Mutating a minibinder against a Thermofilum DUF504 protein

A tryptophan on a short helix was the most distinctive residue of the site on this target, a DUF504 domain-containing protein from Thermofilum sp. Around it lay charged and polar side chains, a proline and a second tryptophan in a loop. All structures and changes in binding described here were computed, and none was checked by measurement.

Target sequence: MPSNPLRDLFNRILWDPSIDPSEIIVCYVSRGAPGDREEFYGAQILKVWSRGVDVNIGGKRKYVPFHRIILVKNVKKGKILFKSPRLV

Starting minibinder: NYLIYRFAKNNPQYYILLQRFLRFQERRAKRKEKKEGEEEEEDDEVELKYAMKAYKELLRKAKAAAQ

Here is the predicted structure of the unmutated complex.
Amino acid sequence: MPSNPLRDLFNRILWDPSIDPSEIIVCYVSRGAPGDREEFYGAQILKVWSRGVDVNIGGKRKYVPFHRIILVKNVKKGKILFKSPRLV
Amino acid sequence: NYLIYRFAKNNPQYYILLQRFLRFQERRAKRKEKKEGEEEEEDDEVELKYAMKAYKELLRKAKAAAQ
Repeated sequence: MPSNPLRDLFNRILWDPSIDPSEIIVCYVSRGAPGDREEFYGAQILKVWSRGVDVNIGGKRKYVPFHRIILVKNVKKGKILFKSPRLV
Repeated sequence: NYLIYRFAKNNPQYYILLQRFLRFQERRAKRKEKKEGEEEEEDDEVELKYAMKAYKELLRKAKAAAQ
């Protein structure tokens, strides 16, 4: 099976009943946003693709490629689940 | 109604999971019937593994609650 840490992580967030997706924040590079960064909650994830995710942002479906993702953390538990090796 | 449905109605996180599973299966059925786009079989296989694992856990919990 191909292994991409973000693909596997987002599928777990979407499907694993022991994970509360409302506790998960994802930070990604978004041109035009303050600091060129935006966030979404794990609960907004709609579909995990091989190289990105579809997210419900403001009622619209938006595709976020994995390469723009900087940080995934569980804010309730204070745990970092993914951190980009590239800081942008 | 099924045991799963009754259990899920009383456990909101599992209700959301059941609805997601049903929508996933619906999308899979439509994709196979209509050859929707060039979506990779690999994507469906990866998601299916996670979805089935979650559904089996739901089944297990529903059966335990019925006892």

The binder faced the helical tryptophan, W15, with its second and third helices. Each candidate was made from the best design so far, the parent sequence, and compared with it.

The first candidate carried F21Y, in the second helix, where the phenylalanine rested against the target's W15. Computed binding was essentially unchanged, and the mutation was not kept. The tyrosine also lay against W15, suggesting that the ring made the contact and the hydroxyl was tolerated.

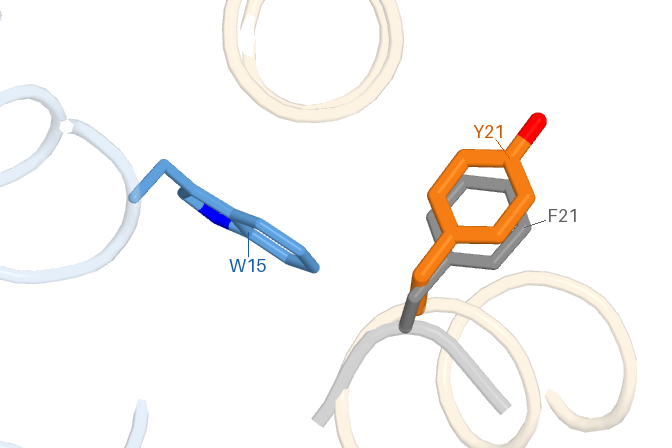
F21Y beside W15, with the old side chain in gray, the new one in orange and the target in blue. These views use one predicted model apiece and draw its polar contacts as dashes; the text counts only contacts that most of the models share.

Y50V replaced a third-helix tyrosine that hydrogen-bonded to the target's D8 and lay across N11, R12 and W15. It was predicted to impair binding severely, and the model could no longer place the binder reliably. Valine probably could not span that surface, and it had no hydroxyl to offer the aspartate.

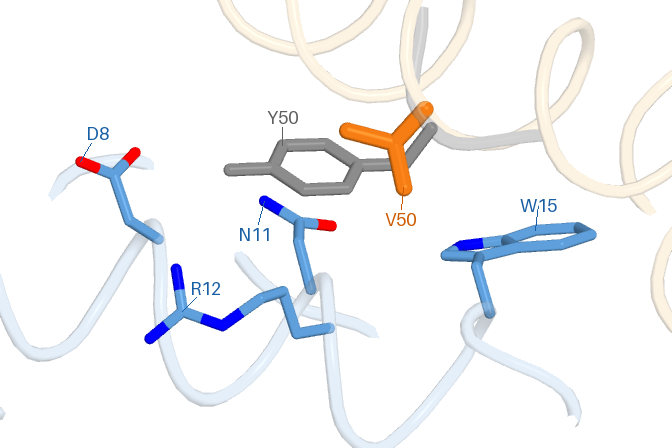
Y50V with target residues D8, N11, R12 and W15.

One turn along the helix, A54V enlarged an alanine that touched the target's W15. Computed binding fell sharply, and no dependable arrangement of the complex emerged. The likely reason was crowding, with a branched side chain holding the helix away from the tryptophan.

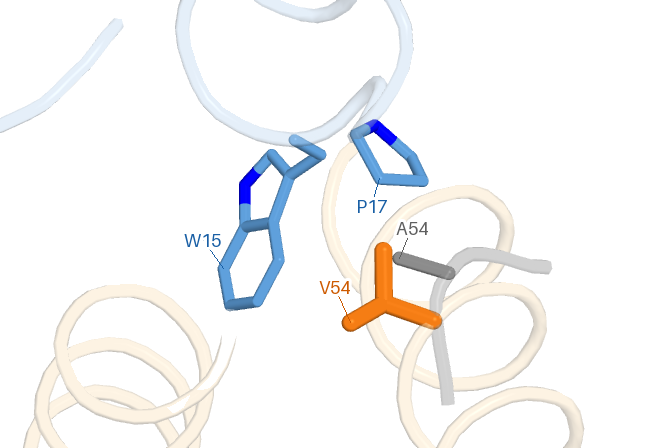
A54V with the target's W15 and P17.

A51Y changed another alanine in contact with the target's W15. This candidate was about as good a predicted binder as the parent sequence, which was retained. The tyrosine still met W15. Binder E47 lost its hydrogen bond to that residue, while binder I16 reached the target's P21 and binder R20 bonded to the backbone of I13 and G42. The interface apparently adjusted to the ring, with gains offsetting the loss.

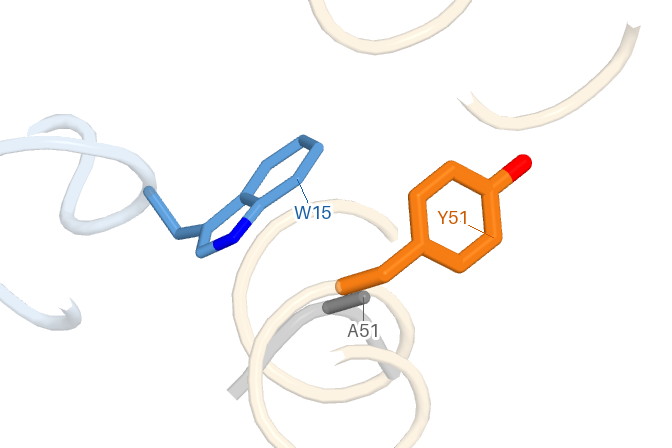
A51Y next to the target's W15.

R31S removed a second-helix arginine that stood near the target's K47, another positive charge. Predicted binding stayed about level, and the mutation was set aside. Serine made no lasting contact with the target. Any repulsion had probably been mild, as it can be between flexible side chains in water.

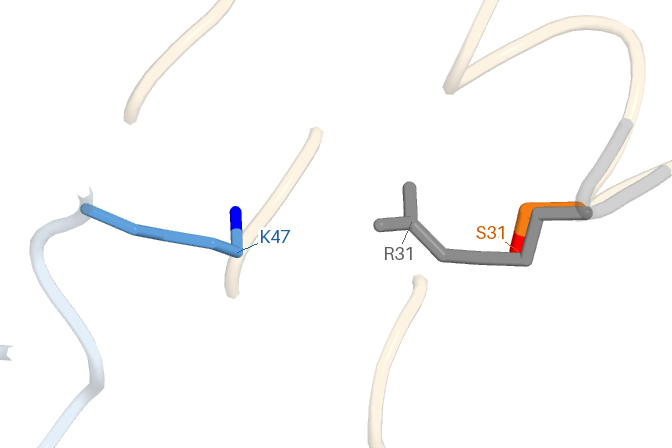
R31S and the target's K47.

The next candidate combined R31Q, E47L and Y50F. Binder R31 was near the target's K47, binder E47 formed a salt bridge with that lysine and both touched and hydrogen-bonded to W15, and binder Y50 bonded to D8. The set was predicted to destabilize the complex greatly, leaving its geometry uncertain. Leucine and phenylalanine could not make those polar bonds, a plausible cause, although no one mutation could be blamed.

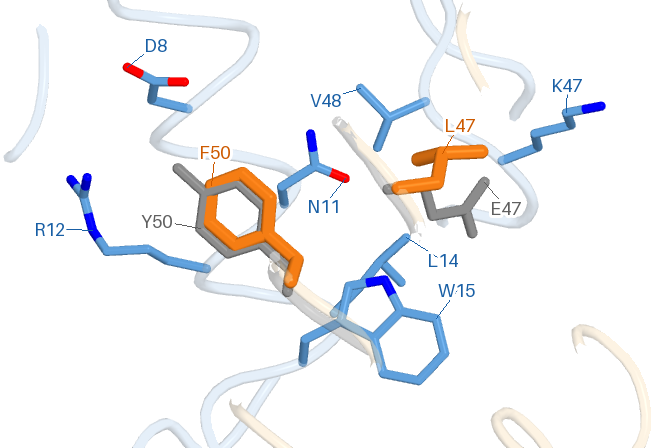
Y50F and E47L amid target residues including D8, W15 and K47.

Y14T, Y50I and E57Q were tried together. Binder Y14 leaned on the target's P17, E57 only grazed it, and Y50 covered the patch from D8 to W15. The candidate was a much poorer predicted binder and could not be positioned with confidence. By analogy with valine, isoleucine at 50 may have been enough to explain this, but the other mutations could have contributed.

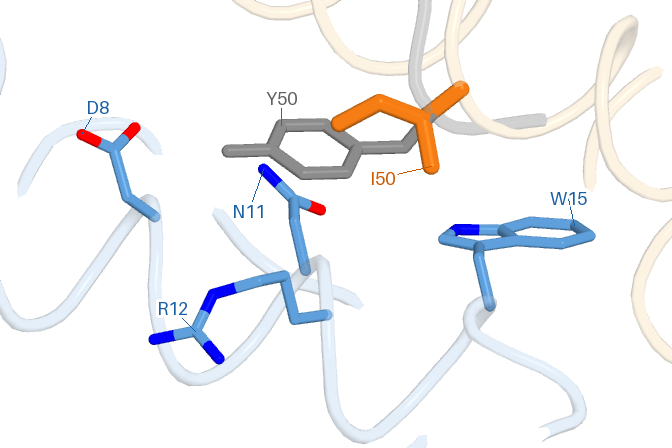
Y50I with the target's D8, N11, R12 and W15.

F21L, D43E and E57A came next. Binder F21 touched the target's W15 and E57 brushed P17, while D43, in the third helix, paired with R7, contacted S50 and hydrogen-bonded to its backbone. Computed binding went down. Leucine still met W15 and alanine still brushed P17, but the glutamate lay against W49 without the aspartate's contacts, and binder E47 lost its hydrogen bond to W15. A longer residue at 43 or a missing ring at 21 might have disturbed the fit; the effects could not be separated.

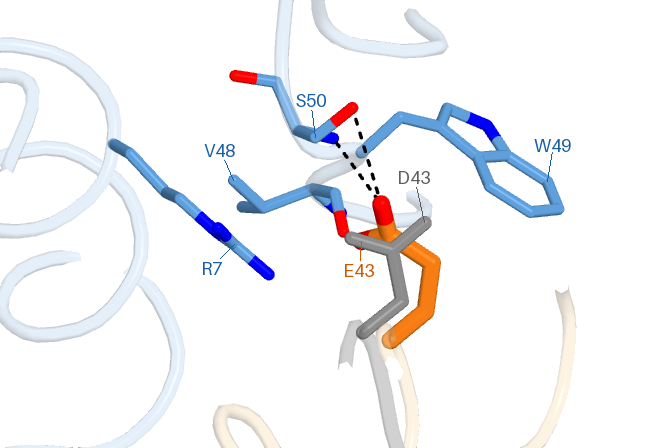
D43E with the target's R7, V48, W49 and S50.

R31K exchanged the arginine near the target's K47 for a different positive residue. It was predicted neither to strengthen nor to weaken binding appreciably, and was not adopted. Like serine, lysine found no stable partner on the target, so this position seemed to matter little.

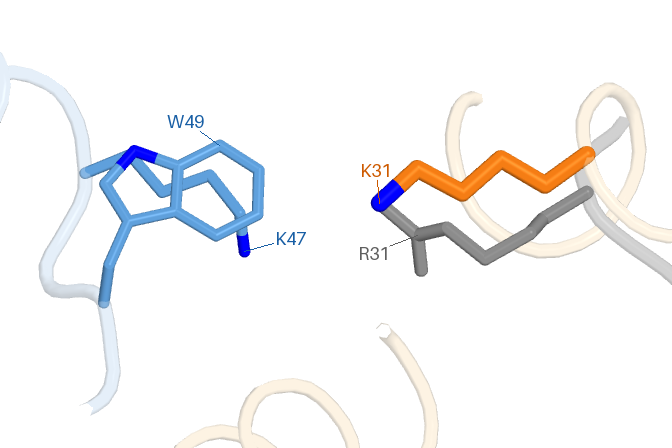
R31K with the target's K47 and W49.

Another candidate joined Y14W, F21Y and L59E. Binder Y14 and F21 contacted the target's P17 and W15, respectively, and L59 lay off the interface in the third helix. The combination was predicted to improve binding and became the parent sequence. Both new rings kept the same partners, E59 stayed clear of the target, and binder R27 no longer sat close to the like-charged K47. Since F21Y alone had been neutral, the gain may have come from a broader ring over the proline, from the added negative charge, or from the mutations acting together.

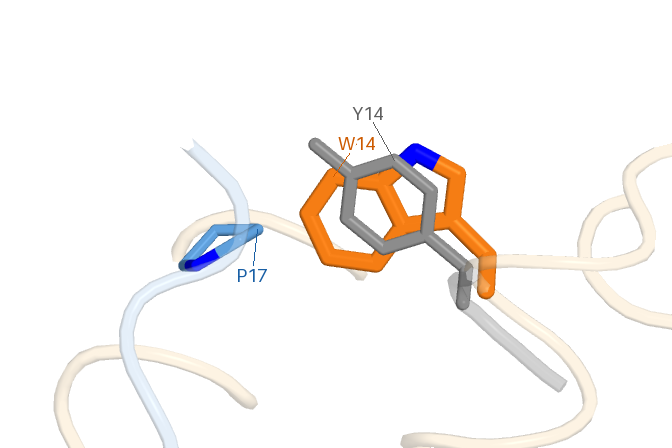
Y14W beside the target's P17.

E41L replaced a third-helix glutamate that had no persistent contact with the target. Computed binding went up, and the mutation was carried forward. The leucine did not engage the target either, so the contacts did not explain the gain. It may have steadied this very acidic stretch of helix.

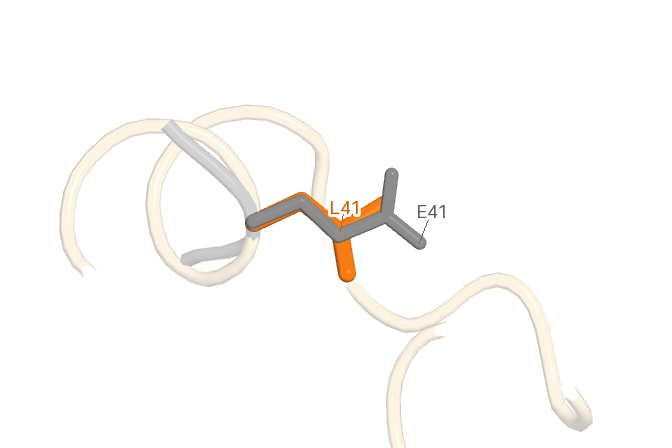
E41L, with no target residue near enough to be drawn.

E39D shortened a nearby glutamate, also without a regular partner on the target. The predicted stability of the complex hardly moved, and the parent sequence stood. The aspartate stayed out of contact. Binder D43 regained a hydrogen bond to the target's S50 backbone, which the parent sequence had lost, with no evident benefit.

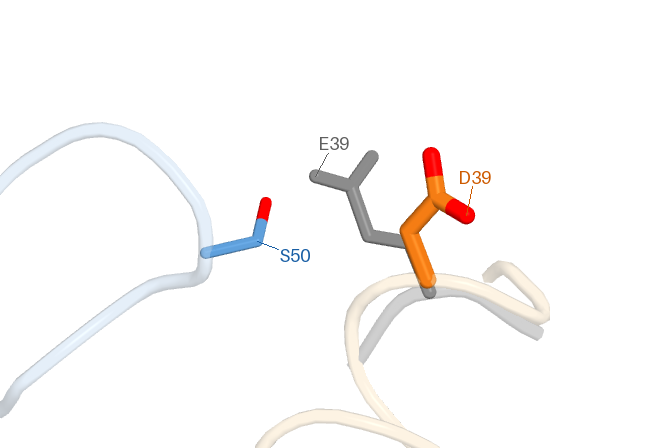
E39D and the target's S50.

E40R, V46L and E47K all altered the third helix. Binder E40 lay against the target's W49, V46 against R7, and E47 bonded to W15 and K47. Together they were predicted to weaken binding drastically, and the model settled on no trustworthy complex. A lysine facing the target's own lysine would turn attraction into repulsion, a likely contributor, though the other mutations were not tested alone.

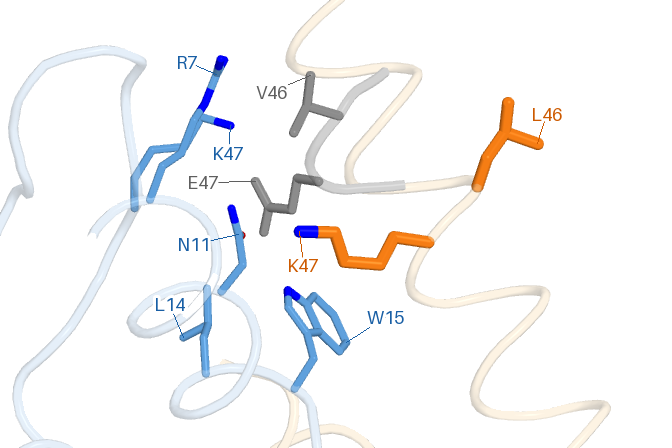
E47K and V46L laid onto the earlier design's pose, with target residues including R7, W15 and K47.

R20Y changed a second-helix arginine that lay along the target's L14 and W15. Computed binding dropped steeply. Yet tyrosine touched the same residues, and binder D43 gained contact with S50, so the contacts offered little explanation. Arginine had hydrogen-bonded to the L14 backbone in the starting design, and a rigid, neutral ring perhaps suited that spot less than a flexible, charged donor.

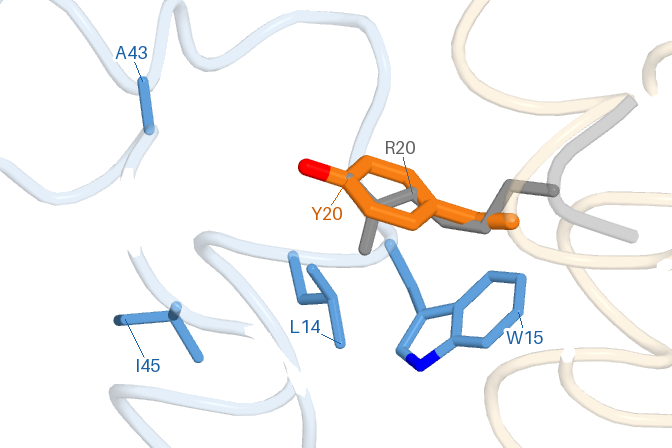
R20Y with the target's L14, W15, A43 and I45.

W14V, Y21I and E47M replaced the ring on the target's P17, a ring on W15, and the glutamate linking W15 and K47. This was a far poorer predicted binder, with no reliable placement on the target. Lost aromatic surface and lost polar bonds could each have been responsible.

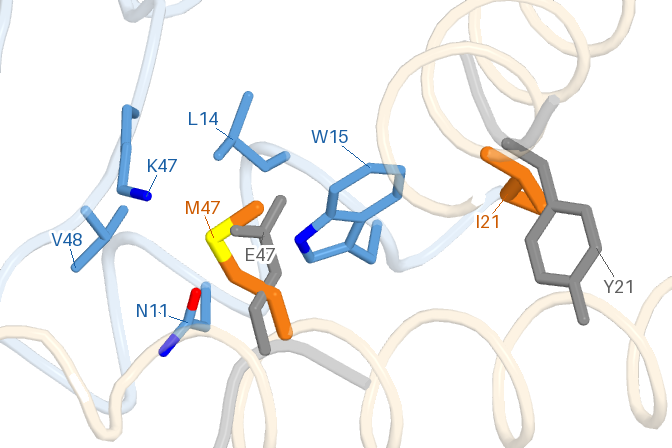
E47M and Y21I among target residues including L14, W15 and K47.

E47N changed only the glutamate that bonded to the target's W15 and K47. It was predicted to destabilize the complex markedly. Asparagine hydrogen-bonded instead to the target's N11 and the backbone of V48, giving up the contacts with both tryptophan and lysine. The position appeared to need glutamate's reach and charge, consistent with the losses in the candidates bearing leucine, lysine or methionine there.

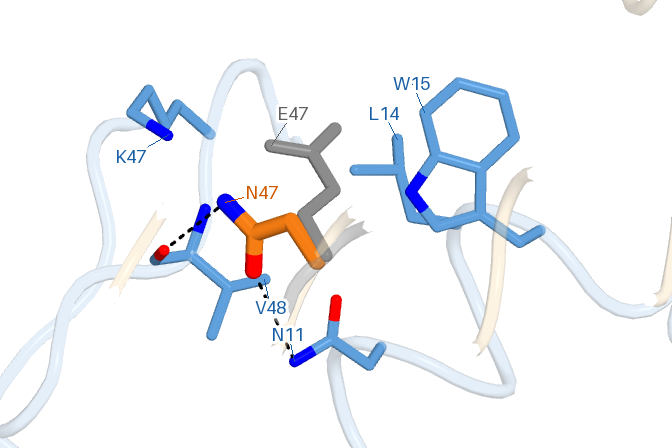
E47N with the target's N11, L14, W15, K47 and V48.

D43Y replaced an aspartate that, in this parent sequence, formed a salt bridge with the target's R7 and touched W49. The mutation was predicted to impair binding strongly. Tyrosine lost the salt bridge, lay against W49 and S50, and hydrogen-bonded to S50. Elsewhere, binder L17 met W15 and P17, and binder R27 came near K47 again. The bulky ring may have pushed the binder into a less favorable position despite the new contacts.

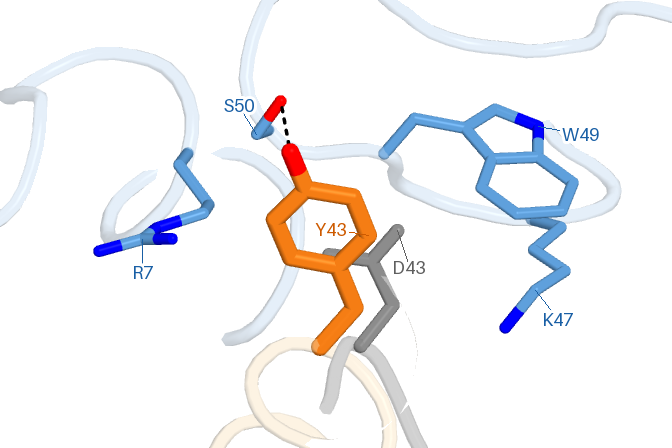
D43Y with the target's R7, K47, W49 and S50.

D43S changed the same aspartate beside the target's R7 and W49. It was predicted to strengthen binding and was kept. Serine preserved the W49 contact without the salt bridge, which was therefore dispensable, perhaps because binder E42 also paired with R7. Alongside the glutamate and tyrosine candidates, this suggested that small size mattered more here than charge.

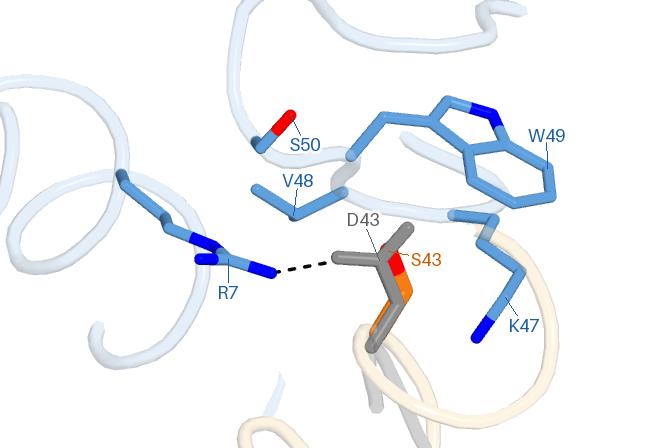
D43S with the target's R7, K47, V48, W49 and S50.

That candidate was the best overall. It carried Y14W, F21Y, E41L, D43S and L59E, had a confidently modelled interface, and was a much better predicted binder than the starting design.

Final sequence: NYLIYRFAKNNPQWYILLQRYLRFQERRAKRKEKKEGEEELESDEVELKYAMKAYKELERKAKAAAQ

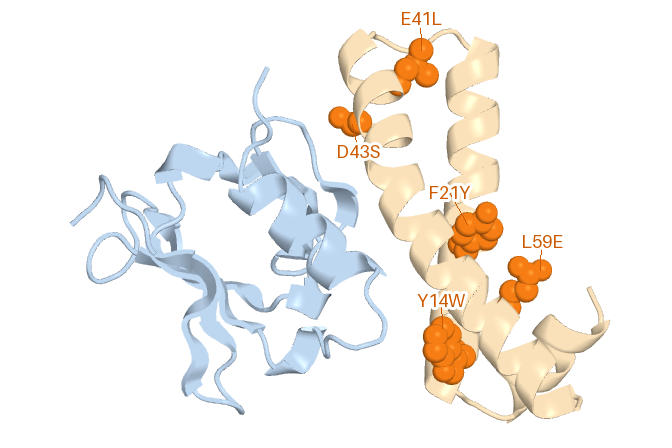
The final complex, with the target in pale blue, the binder in pale orange and the mutated side chains as orange spheres.

Overall, the predictions favored a binder that enclosed the target's W15 with R20, Y21, F24, E47, Y50, A51 and A54. The strongest preferences were for arginine at 20 by the L14 backbone, glutamate at 47 linking W15 and K47, tyrosine at 50 reaching D8, and alanine at 54. Position 51 tolerated a large ring, 21 accepted phenylalanine or tyrosine, and 31 mattered little. At the edges, the best design had an aromatic residue at 14 over the target's P17, a small serine at 43 beside W49, and acidic E42 and D44 facing R7 and K47. Leucine at 41 was favored without touching the target. The changes to avoid, by these predictions, were a branched aliphatic residue at 50 or 54, a bulky ring at 20 or 43, and loss of the glutamate at 47.